The target is a DUF2794 domain-containing protein from Alphaproteobacteria.

Target sequence: MVNLITLKGSRHTSHKLLFSKTELTKILNAYSNGVIKDHWRDYAIDQTGKISIFSIFKNSREKATFCITKRRESNKKLERFSLEYRLRTVEVSSNLDKILKRLENMPKLLKN

Starting binder sequence: DSRRRRAYEPVVRIRNLDPDQAELLRAAFRAAAKEVRDDSDEDSWLWFKASYSKVDGGNDITVRVRGGSRETLVRFAARAMDSFLDAQ

Structure prediction before any mutation:
Amino acid sequence: MVNLITLKGSRHTSHKLLFSKTELTKILNAYSNGVIKDHWRDYAIDQTGKISIFSIFKNSREKATFCITKRRESNKKLERFSLEYRLRTVEVSSNLDKILKRLENMPKLLKN
Amino acid sequence: DSRRRRAYEPVVRIRNLDPDQAELLRAAFRAAAKEVRDDSDEDSWLWFKASYSKVDGGNDITVRVRGGSRETLVRFAARAMDSFLDAQ
């Protein structure tokens, strides 16, 4: 009954991180610049099957101040990024560079 | 305040990992630390502490990192993520 063509060695049904190495490098660089400028302190990554979230915190015990979300559309392989500030979406783009440029400008407004 | 000059110690949290992913991530952090220390000059140093907490249906890994420079911390985090992605 068992027909086990490639059953062994199958990957577990785990939630893979959707950010590519290039994307995560860009995000981490932007995060690091904000740390130096004292805009924020910590980050977290959350993953599910089709969505990954990079969350940025001004304080480790509070809600995230910024979130960068990547979502993959399964049928089209379109990848979409969004930036949220305190749970409000402020930018959506397929171009991560636009998201990160928006993020870089947000803390300047918050200082005043 | 522009007067603060202390070294920053980021906390990295990765959430909703299954046990196999959590082990891969821990191994990736260990490997990244070794590579960064081996490539660093005399004033570069790095240590980290990873702690585990179980959360509904998954595991959270929190990594506290200290190093001699921001560049060292950024390279460590990037190398750890590269290793984790390669192992999946």

All structures and binding effects described here were computed, and none was measured.

## Variant 1

The binder replacements L17A, in strand 1, and R70T, in helix 2, left predicted affinity about level with that of the starting design, which remained the incumbent. L17 had only grazed target Q47, while R70 had rested against target I36. The variant could not be placed reliably on the target, so its contacts were unknown.

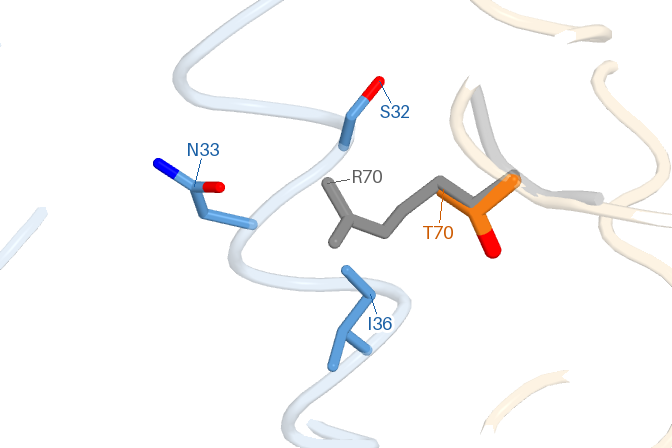
Binder R70T near target S32, N33 and I36, overlaid on the earlier design's pose, with the old side chain gray, the new one orange and target residues blue. Here and below, any dashes link polar atoms that lie close in one sampled model; the discussion ignores those that don't recur across predictions.

## Variant 2

D1K, at the binder's N terminus, and L85E, in helix 2, were together predicted to diminish binding and were dropped. D1 had made no lasting contact, whereas L85 had lain against target K21. Glutamate may have been a poor substitute for leucine beside the lysine's hydrocarbon stem, but the variant's pose was too uncertain to tell.

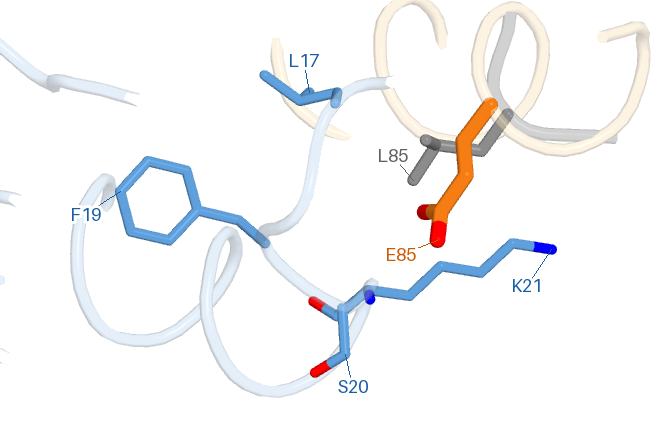
L85E near target L17, F19, S20 and K21, overlaid on the earlier design's pose.

## Variant 3

With G58R in strand 3 and R70K in helix 2, predicted affinity rose, and this variant became the incumbent. Binder position 58 stayed clear of the target. Where R70 had leaned on target I36, K70 formed a salt bridge with target D38. Binder I14 also settled against target I45, while binder Q21 lost its hydrogen bond to target Q47. The new charge pair was a plausible source of the gain, though neither replacement was tested alone.

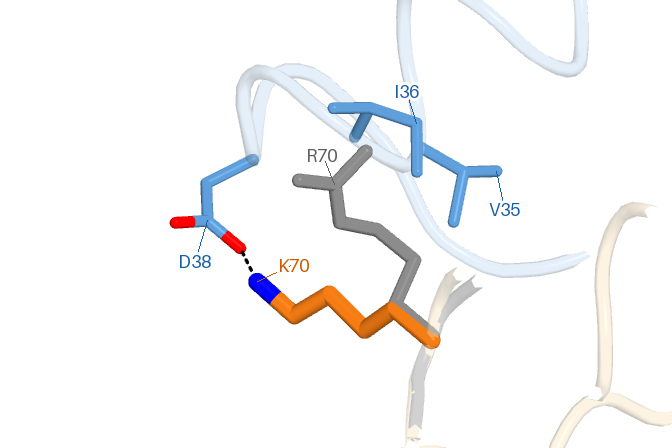
R70K with target V35, I36 and D38, the old binder overlaid on the new pose.

## Variant 4

I14V in strand 1 and V65L in strand 3 were predicted to stabilize the complex, and both were carried forward. The shorter V14 touched target I45 only lightly, and position 65 made no steady contact before or after. The gains appeared elsewhere: binder Q21 regained its bond to target Q47, binder K70 met target V35, and binder D82 formed a salt bridge with target K21. The pair may have adjusted the binder's own packing and thereby its fit.

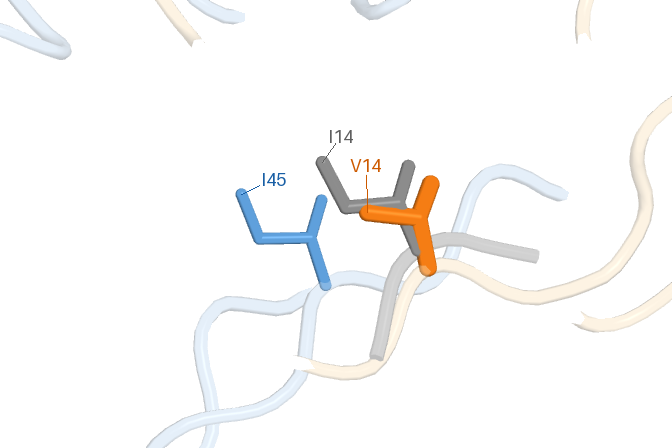
I14V beside target I45.

## Variant 5

Combining A7N, in the loop before strand 1, with V14A made predicted affinity fall sharply, and the incumbent stayed. N7 lost alanine's faint contact with target R41, while A14, like valine, just brushed target I45. The binder's Q21 and K70 lost their respective contacts with target Q47 and V35. Such modest changes hardly explained the drop. Alanine, a poorer strand former than valine, may have weakened strand 1, but N7 could also have contributed.

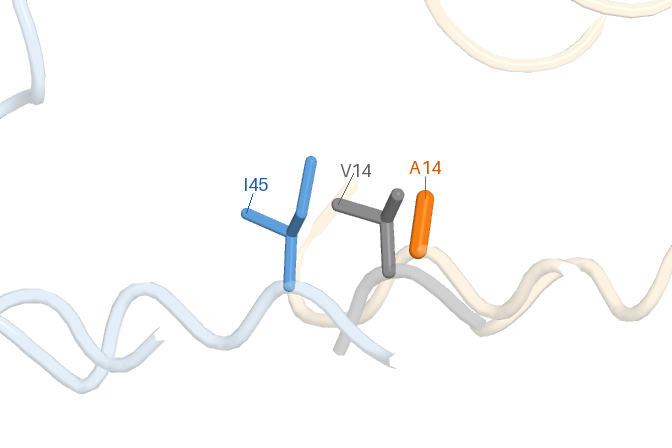
V14A beside target I45.

## Variant 6

R15L, alone in strand 1, was predicted to destabilize the complex and was rejected. Leucine preserved the backbone pairing with target I45 and the packing against target D46, but could not reproduce arginine's salt bridge to D46. The binder's Q21 and K70 again let go of target Q47 and V35. The positive charge at position 15 therefore seemed to add something that bulk could not.

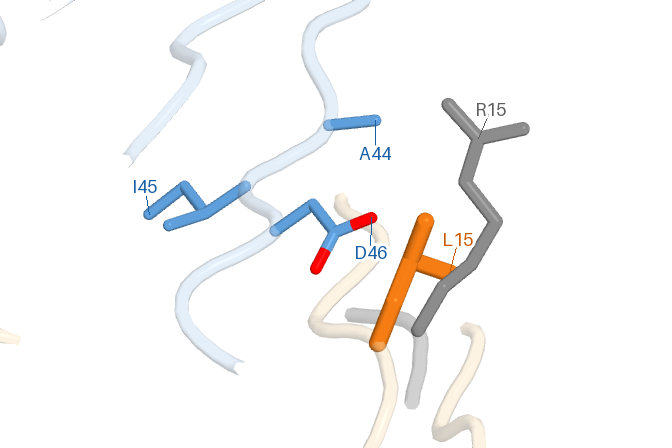
R15L with target A44, I45 and D46.

## Variant 7

The strand 1 replacement P10S was predicted to boost binding greatly and gave a new incumbent. Proline had only skimmed target R41 and D42, whereas serine formed a hydrogen bond to the R41 backbone. Binder K70 gained a bond to the backbone of target I36. These changes came with losses: binder Y8 stopped packing against target V35 and R41, and binder Q21 released target Q47. Proline lacks an amide hydrogen and restricts the backbone, so removing it probably let the strand fit better against the target's strand.

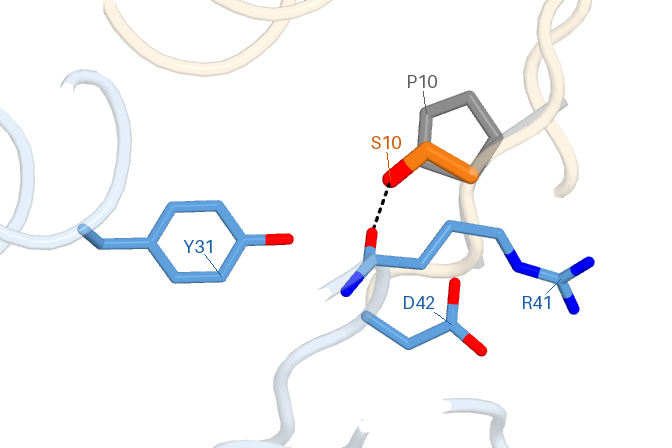
P10S with target Y31, R41 and D42.

## Variant 8

V12G in strand 1 and A78K in helix 2 left predicted affinity essentially unchanged, and neither was kept. Glycine gave up most of valine's contact with target Y43. A78 had scarcely reached target L28, but lysine lay against target N29 and hydrogen-bonded to it. Binder E9 gained a salt bridge with target R41, and binder S10 and N16 gained hydrogen bonds to target Y31 and Q47, respectively. The added polar contacts brought no net benefit.

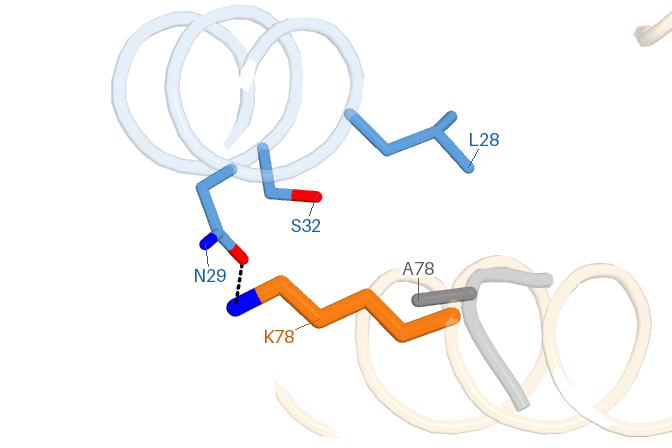
A78K with target L28, N29 and S32.

## Variant 9

Predicted binding held steady with R26L in helix 1 and D41G in a loop, so the incumbent remained. Neither binder position engaged the target before or after, which probably explained why removing these charges mattered little.

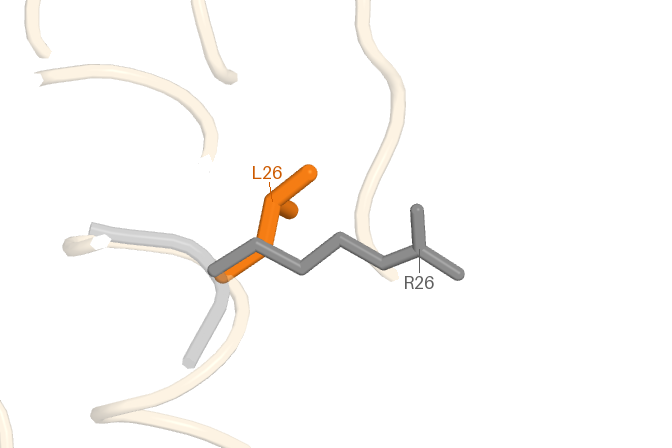
R26L, with no target residue near enough to draw.

## Variant 10

The variant carrying V11N in strand 1 and D86Y in helix 2 scored below the incumbent in predicted affinity and was discarded. N11 kept valine's contacts with target D42 and Y43 and added a hydrogen bond to D42. Tyrosine, however, lost aspartate's salt bridge and most of its packing with target K21, and binder L85 also slipped off that lysine. The weakened hold on K21 was a likely cause, although asparagine's low strand propensity may have contributed.

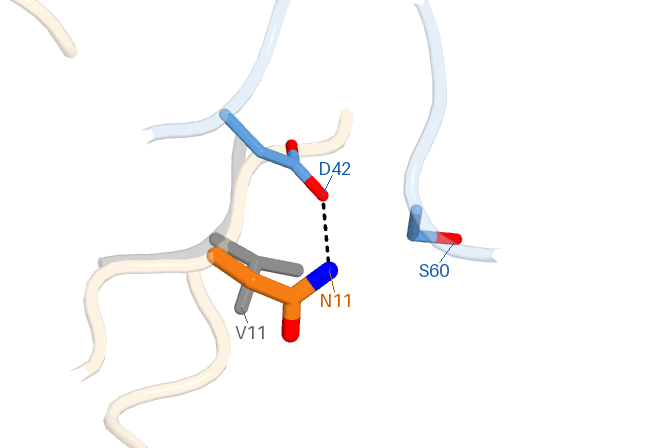
V11N with target D42 and S60.

## Variant 11

S10I, in strand 1, made no appreciable difference to predicted affinity and was not adopted. Isoleucine lost serine's hydrogen bond to the target R41 backbone and only grazed target Y31, V35, R41 and D42. Binder K70 also lost its bond to the backbone of target I36. This tolerance suggested that P10S had helped more by removing proline than by supplying a hydroxyl.

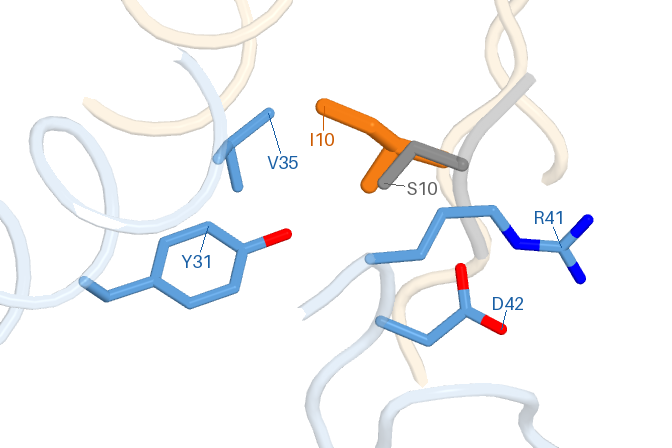
S10I with target Y31, V35, R41 and D42.

## Variant 12

Tested alone, A78K in helix 2 scored level with the incumbent in predicted binding and was set aside. Lysine turned alanine's marginal contact with target L28 into real packing and hydrogen-bonded to target N29. The cost of desolvating and ordering a flexible side chain may have offset both gains.

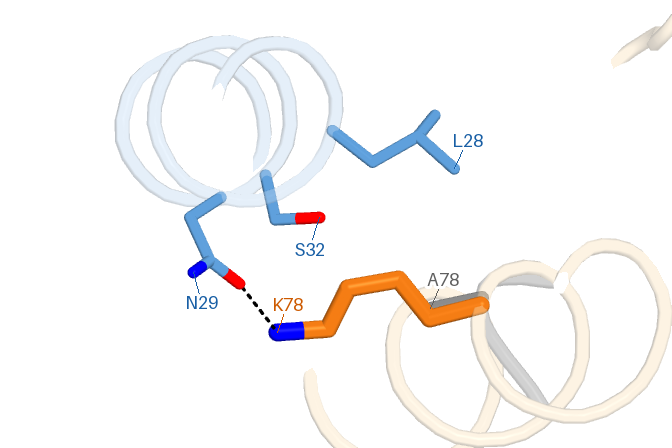
A78K with target L28, N29 and S32.

## Variant 13

Predicted affinity fell with the strand 1 pair R13K and R15L, and the incumbent stood. K13 matched arginine's backbone pairing with target Y43 and I45 and its packing on target A44. L15 again forfeited the salt bridge with target D46, and binder N16 lost its bond to the backbone of target Q47. Since R15L had been unfavorable alone, it could account for this result without any harm from R13K.

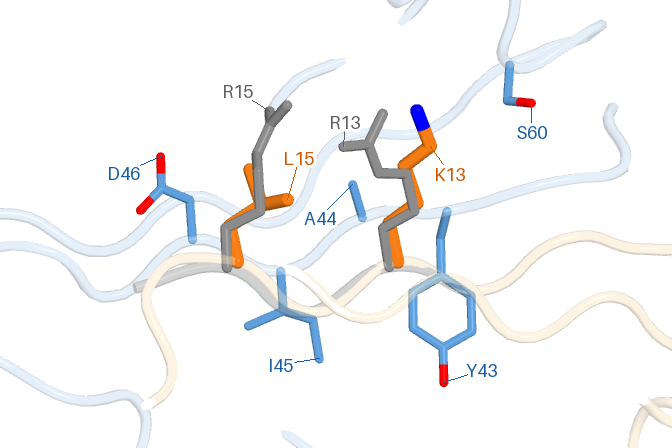
R13K and R15L with target Y43, A44, I45, D46 and S60.

## Variant 14

V11T, in strand 1, was predicted to be neutral for binding and was not retained. Threonine preserved the backbone bonds to target D42 and Y43 and the packing against D42, although binder M81 drew away from target I45. Threonine shares valine's strand-favoring, beta-branched shape, which may have mattered more here than polarity.

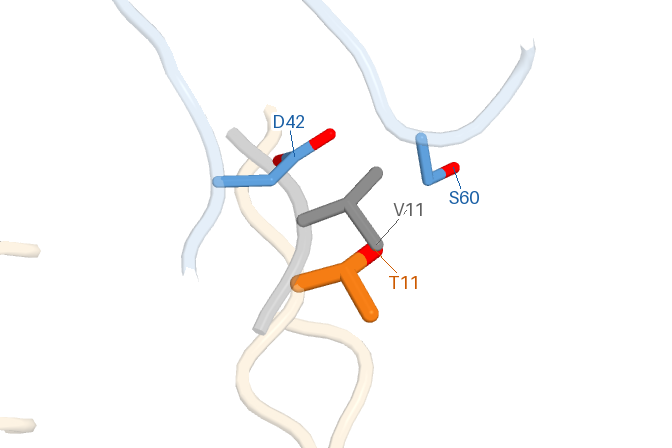
V11T with target D42 and S60.

## Variant 15

On its own, V12G in strand 1 left predicted affinity about where it was, and the incumbent was kept. Most of the packing against target Y43 disappeared, while binder S10 gained a hydrogen bond to target Y31, and binder N16 and Q21 each gained one to target Q47. Either valine contributed little or these bonds compensated.

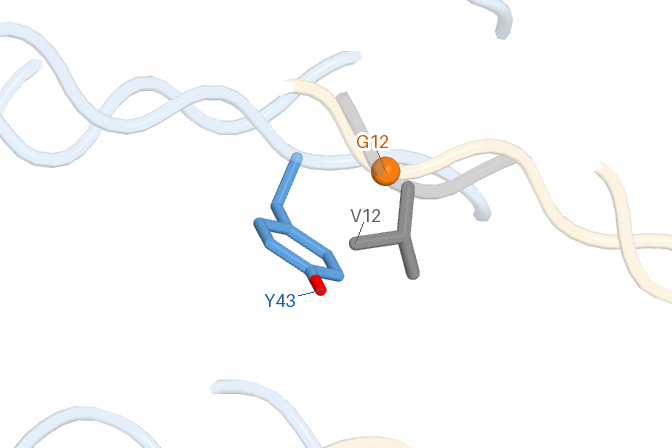
V12G beside target Y43.

## Variant 16

S10T and V14L, both in strand 1, were predicted to diminish binding and were dropped. Threonine lost serine's bond to the target R41 backbone and only brushed target Y31, R41 and D42. L14 lay against target I45, as valine did in this incumbent, but binder M81 lost contact with I45. Because S10I had shed the R41 bond harmlessly, suspicion fell on leucine, whose shape may have disturbed the packing around I45. That remained an inference from a paired change.

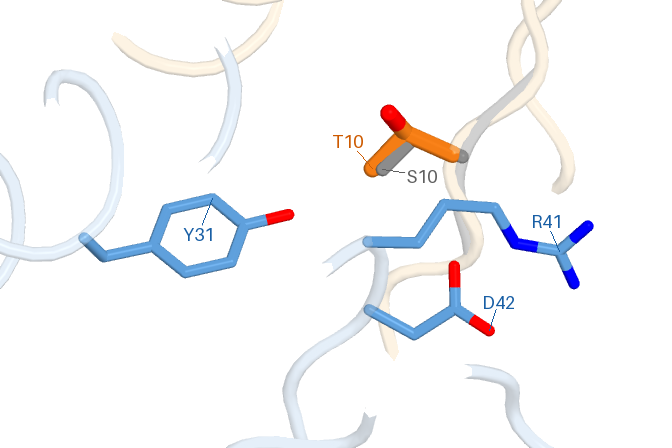
S10T with target Y31, R41 and D42.

## Variant 17

The helix 2 replacements E71A and D82P were predicted to destabilize the complex severely and were rejected. A71 retained little of glutamate's packing against target I36, though binder V74 gained contact there. P82 lay against target K21 and L28 but lacked aspartate's salt bridge to K21. Proline also breaks a helix's hydrogen-bond pattern, so distortion may have compounded the lost contacts. The two effects were not separated.

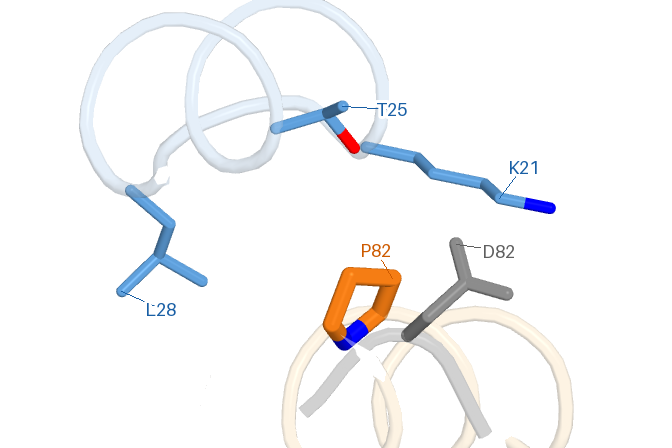
D82P with target K21, T25 and L28.

## Variant 18

With F84L alone, in helix 2, predicted affinity fell steeply, and phenylalanine was retained. Neither side chain made steady contact with the target, yet the salt bridge between binder D82 and target K21 vanished. Direct contacts did not explain so large a loss. The aromatic ring may have supported the binder's core and held the helix in place.

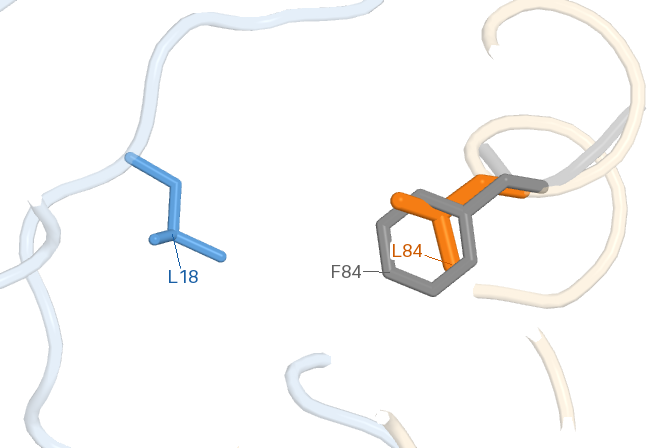
F84L near target L18.

## Variant 19

R13M in strand 1 and M81T in helix 2 together scored below the incumbent in predicted binding and were not kept. M13 preserved the backbone pairing with target Y43 and I45 and the packing on target A44, and also reached target F57 and S60. The shorter T81 still met target L24 and L28 but no longer I45. Poorer filling of this hydrophobic patch, threonine's weak helix propensity or the loss of arginine's charge could each have been responsible.

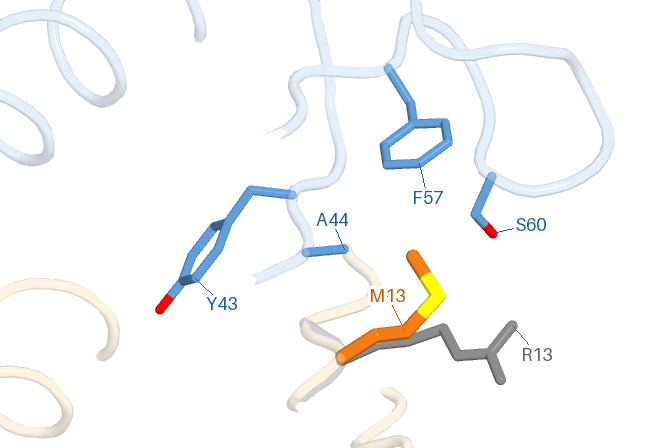
R13M with target Y43, A44, F57 and S60.

## The resulting design

The best design overall was variant 7, carrying P10S, I14V, G58R, V65L and R70K. Its predicted affinity was far above that of the start, and its interface was modelled with confidence.

Final binder sequence: DSRRRRAYESVVRVRNLDPDQAELLRAAFRAAAKEVRDDSDEDSWLWFKASYSKVDGRNDITVRLRGGSKETLVRFAARAMDSFLDAQ

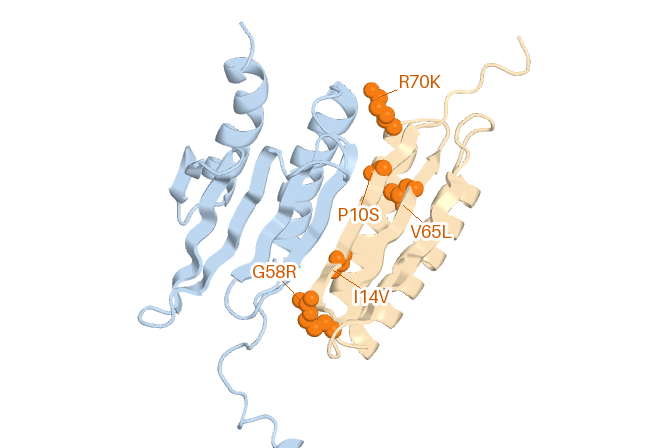
The whole final complex, with the target pale blue, the binder pale orange and side chains that differ from the start as orange spheres.

## What this target wants

The predictions favored a binder strand running along target R41 to Q47, paired through the backbone at binder positions 11, 13 and 15. On that strand, they favored serine or isoleucine over proline at 10, a beta-branched residue at 11, and arginine at 15 to meet target D46. Valine at 14, beside target I45, fared best, although it was only tested alongside other replacements.

Binder helix 2 supplied the rest of the interface. The favored design placed lysine at 70 by target D38, E71 and V74 against target S32, V35 and I36, and methionine at 81 on target L24, L28 and I45. Around target K21, it combined aspartates at 82 and 86 with leucine at 85. Most of these preferences rested on modelled contacts and paired replacements. Position 12 tolerated glycine, and lysine at 78 added nothing.

The predictions argued against proline in the pairing strand or the contact helix, against removing the charges facing target D46 and K21, and against shrinking binder F84, which mattered without any steady contact of its own.